# Mutating a nanobody against a bacterial NTF2 family protein

A tryptophan on a strand near the C-terminus, with its broad aromatic ring, is the most distinctive residue of this site on a bacterial nuclear transport factor 2 (NTF2) family protein. The binder is a nanobody. Every structure and outcome here comes from computation, with no experimental measurement behind it.

Target: MAWYKSTPATTKGRGPMKLKHLLALAVLTTCAWAQNTASARAEDEAAIRKAALDYVEGWYEGNGDRMQAAVHPSLAKRIARTDAATGKTQLQELSAEQLVKYTRDGGGKKTPPAEQVKDVKILDIFQNAATVRAEMAGWVDYMHLAKVDGQWRIVNVLWATKPKK

Starting nanobody: EVQLQASGGGLVQAGGSLRLSCAASGSTSNIESMAWYRQSPGKERELVAKSEGGTTTYADSVKGRFTISNDAAKNTVDLQMNSLKPEDTAVYYCNARVKEDNVDYFLFRNVWGQGTQVTVSS

That tryptophan is the target's W159. Numbering is sequential along each chain and follows no antibody scheme. Each candidate is built from the running best and compared with it. Mutations are always in the nanobody, in its CDR3 loop unless noted.

## R109K

This mutation exchanges one positive side chain for another. The starting nanobody cannot be placed reliably on the target, so its R109 has no known partner. Predicted stability is about the same, and the start remains the running best. K109 forms no lasting contact.

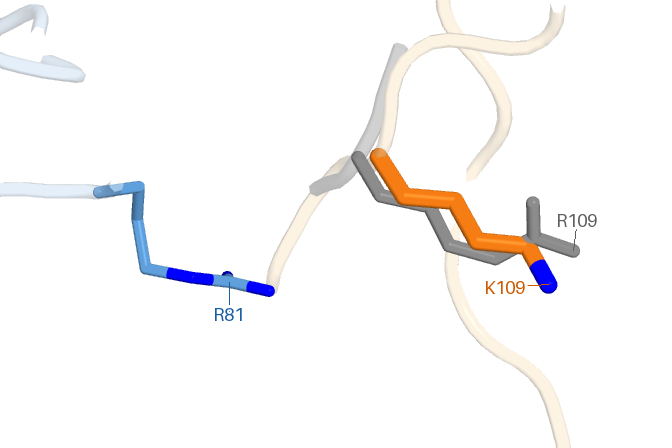
R109K near target R81, with the old side chain in gray, the new one in orange and target residues in blue. Dashes in these pictures mark polar contacts in a single prediction; the discussion ignores those that don't recur across predictions.

## L107Q

Polar glutamine replaces a leucine whose contacts are likewise unknown. The mutation is predicted to destabilize the complex and is dropped. Losing hydrophobic surface may matter, but the pose remains too uncertain to tell.

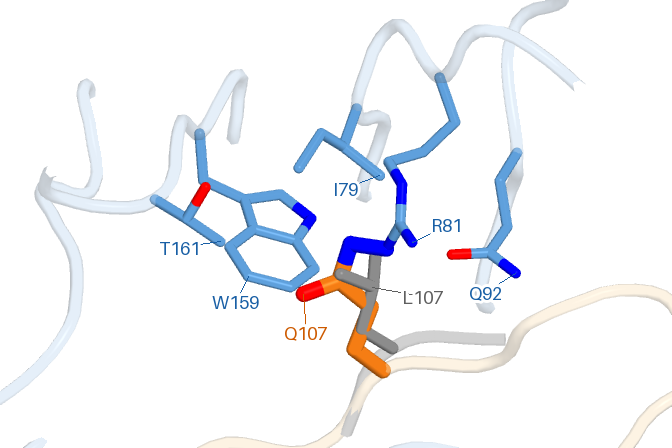
L107Q near target I79, R81 and W159.

## R97G, L107K and N110D

These mutations remove a long side chain, put a positive charge in the leucine's place and add an acid. None of the old residues has an assigned partner. The modelled complex is destabilized, and no reliable pose shows why.

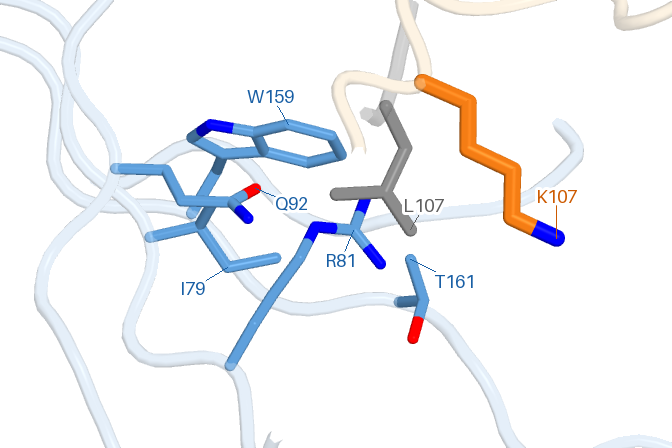
L107K near target I79, R81 and W159.

## E32N, F106W and L107K

Still on the unplaced start, this candidate neutralizes E32 in CDR1, enlarges an aromatic ring and repeats the lysine. It too is predicted to destabilize the complex, with the pose unresolved. Every polar replacement of L107 has come with a loss, although only glutamine is tested alone.

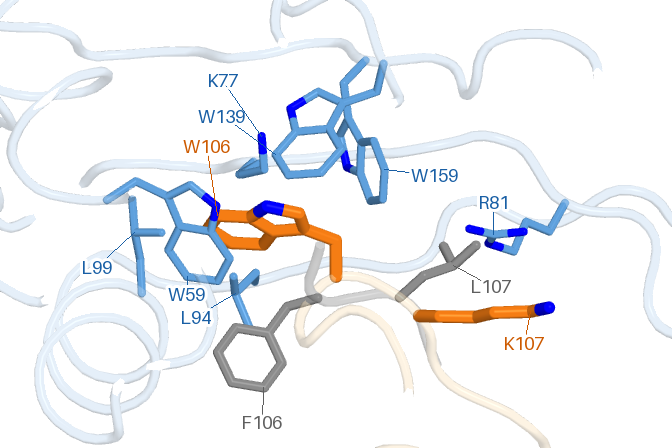
F106W and L107K near target W59, R81 and W159.

## E32D, R97L and N102D

The CDR1 acid shortens, an arginine turns hydrophobic and an asparagine becomes acidic, all at positions without known contacts. Predicted stability hardly moves, and there is no dependable pose to interpret. The start stays.

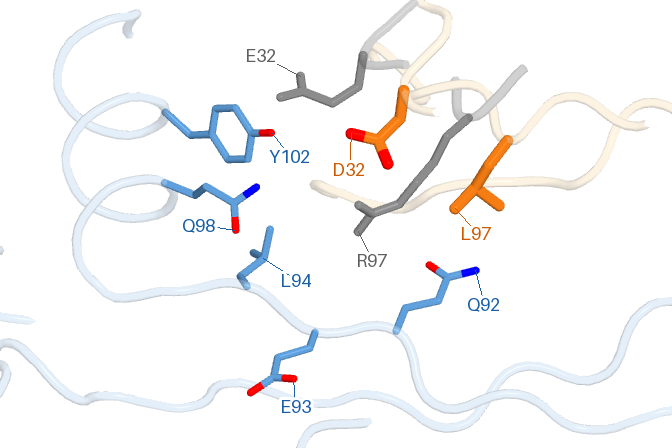
R97L and E32D near target Q92, L94 and Y102.

## D104F, F106L and N110Y

Aromatic rings appear at 104 and 110 while 106 loses its own. The old residues' partners are unknown. Together the mutations are predicted to destabilize the complex, and the added hydrophobic bulk does not settle the pose.

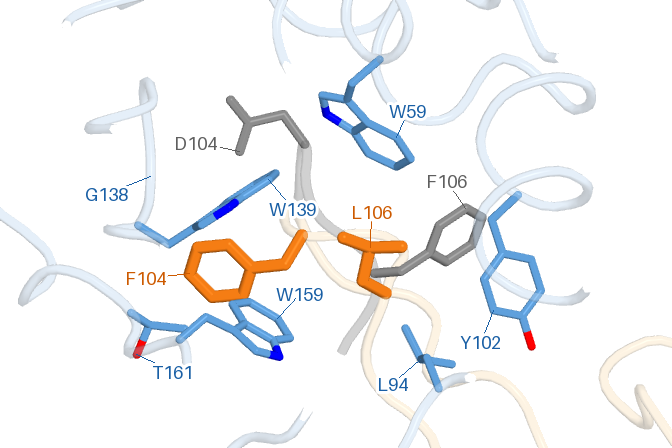
F106L and D104F near target W59, Y102 and W139.

## F106E

An acid replaces F106, which has no established contact. Modelled stability is essentially unchanged and the pose still uncertain, so the mutation is not kept. The start seems to gain little from this ring.

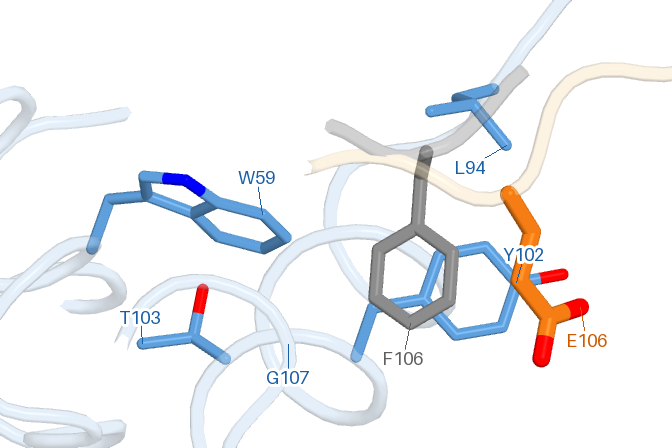
F106E near target W59, L94 and Y102.

## E32V, R97M and F106L

Aliphatic side chains replace an acid, a base and a ring, none with a defined partner. The prediction is roughly level with the start, which remains the running best. Contacts can be read, however: L106 rests against target L94 and Y102, V32 grazes Y102, and M97 holds nothing consistently. A plausible hydrophobic contact does not guarantee a predicted gain.

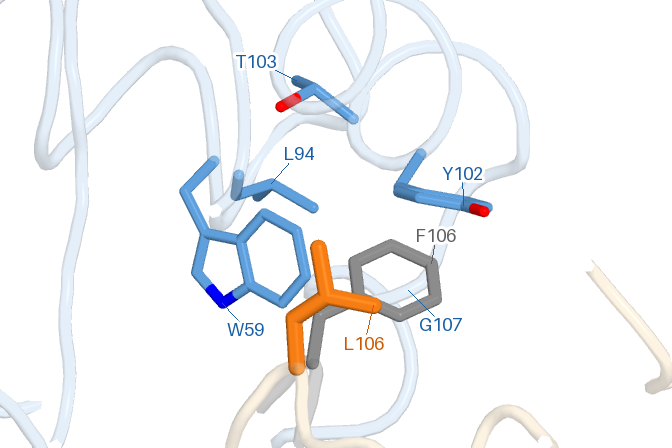
F106L near target L94 and Y102.

## F108W, R109E and N110Y

This candidate enlarges the side chains at 108 and 110 and reverses the charge between them, again without known contacts to go on. It is predicted to destabilize the complex. No trustworthy pose emerges, and the mutations' effects cannot be separated.

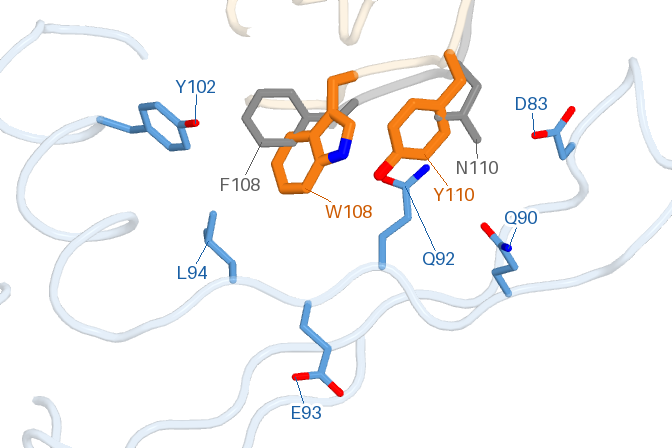
F108W and N110Y near target D83, Q92 and L94.

## R97Q, D104T and R109F

Charged residues with no assigned partners all become neutral. The computed effect on stability is negligible and the placement stays unclear, so the start is retained.

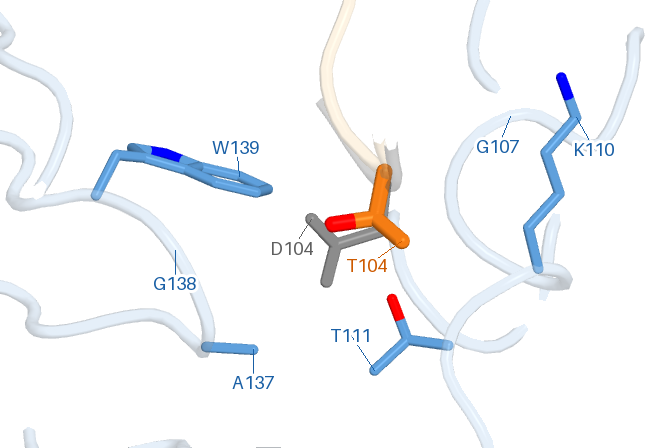
D104T near target G107, K110 and W139.

## V103M, D104P and F106P

A longer hydrophobic side chain enters at 103, and prolines flank the nanobody's Y105. The replaced residues have no known contacts. The candidate is predicted to stabilize the complex and becomes the running best.

P104 now lies against target W59 and W139, P106 meets target Y102, and M103 brushes T161. Proline restricts the backbone and sits well on aromatic faces, so it may both shape the loop and supply a fitting surface. The gain belongs to the set, since no mutation is isolated.

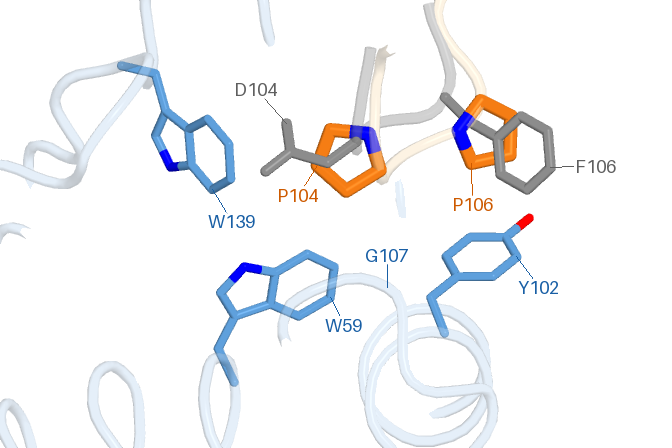
D104P and F106P near target W59, Y102 and W139, with the old binder laid onto the new pose.

## R109K with the prolines in place

In the new running best, R109 has no persistent contact with the target. Lysine again leaves predicted stability about where it was and is not adopted. K109 finds no steady partner either, which probably explains the indifference.

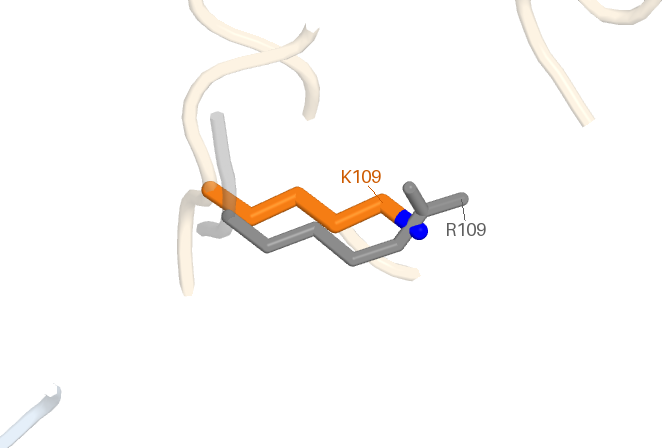
R109K, with no target residue close enough to draw.

## P104V, Y105K and P106S

These mutations replace both prolines and the tyrosine between them. Beyond the proline contacts just described, Y105 nestles against target W59, K77, L94, L99, W139 and W159, and hydrogen-bonds to K77.

The candidate is predicted to destabilize the complex severely and is discarded. The reliable pose disappears. Lysine probably suits these largely hydrophobic surroundings poorly, especially beside target K77, and the loop may also loosen without its prolines.

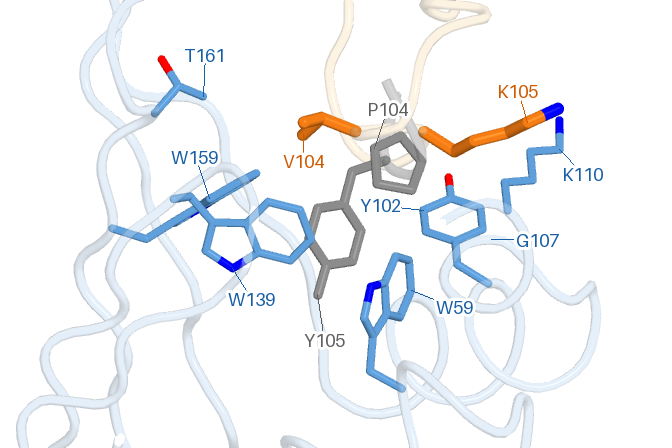
Y105K and P104V near target W59, W139 and W159.

## E100D, N102D and R109K

An acid shortens, another is added, and lysine returns at 109. Beforehand, E100 forms a salt bridge with target R81, while N102 and R109 lack steady partners. The combination is predicted to stabilize the complex, and all its mutations pass into the running best.

D100 keeps the bridge to R81, D102 forms a new one with target K164, and K109 only skims R81. Nearby, M103 settles against R81 and T161, and P104 reaches W159, while Y105 loses W139. The new charge pair is a plausible contributor, but it is not tested alone, and N102D brought no gain in an earlier combination on the unplaced start.

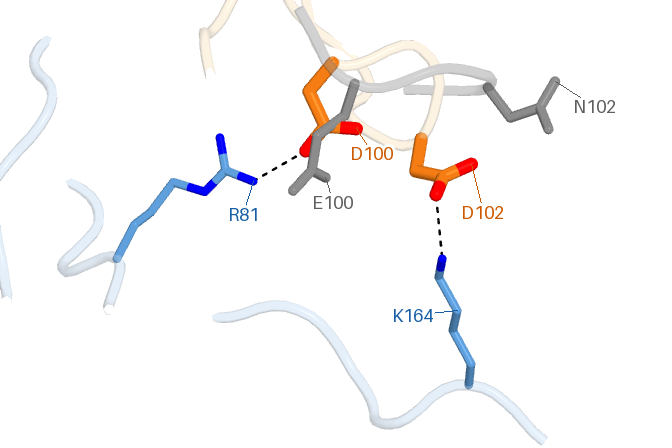
E100D and N102D with target R81 and K164.

## E32K

This mutation reverses the charge of a CDR1 residue that makes no steady contact. It is predicted to stabilize the complex and joins the running best. K32 has no steady partner either, so the contacts leave the gain unexplained.

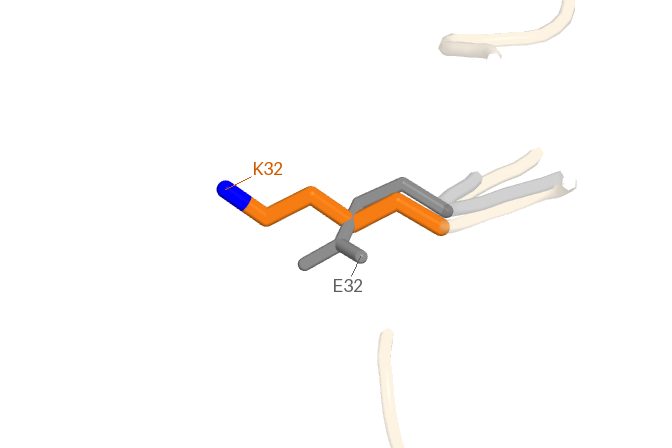
E32K, with no target residue close enough to draw.

## What the target wants from a binder

The best design overall carries E32K, E100D, N102D, V103M, D104P, F106P and R109K. It is predicted to stabilize the complex greatly relative to the start, with moderate confidence in the modelled interface.

Final nanobody: EVQLQASGGGLVQAGGSLRLSCAASGSTSNIKSMAWYRQSPGKERELVAKSEGGTTTYADSVKGRFTISNDAAKNTVDLQMNSLKPEDTAVYYCNARVKDDDMPYPLFKNVWGQGTQVTVSS

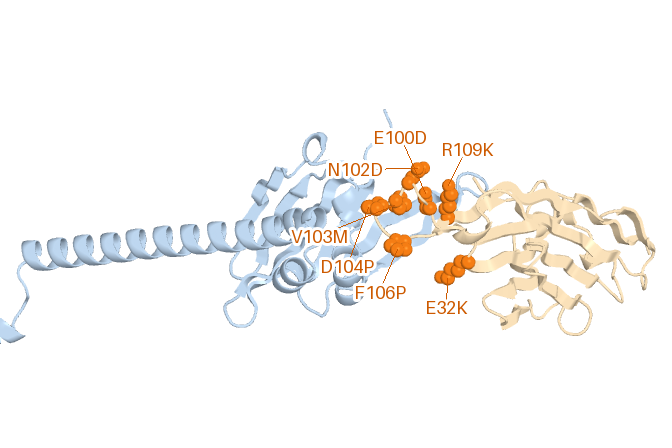
The whole final complex, with the target in pale blue, the nanobody in pale orange and side chains that differ from the start as orange spheres.

The predictions favor a hydrophobic CDR3 segment against the target's aromatic residues. At its center, Y105 offers a ring to target W59, L94, L99, Y102 and W159, plus a hydrogen bond to K77. Compact prolines flank it, with P104 on target W139 and W159, and P106 on Y102. Nonpolar M103 and L107 also cover W159.

Around this core, the models favor acids at 100 and 102, paired with target R81 and K164. The backbone of F108 hydrogen-bonds to target R81 and Q92, while N110 and framework W112 do so to D83. Other framework contacts, never varied here, include E44 pairing with target K88 and R45 resting on T86. Lysine is favored over glutamate at 32 for unclear reasons, and either arginine or lysine serves at 109.

The predictions argue against polar or charged residues at 107, against the tested combinations that put tyrosine at 110, and most strongly against replacing the proline–tyrosine–proline segment.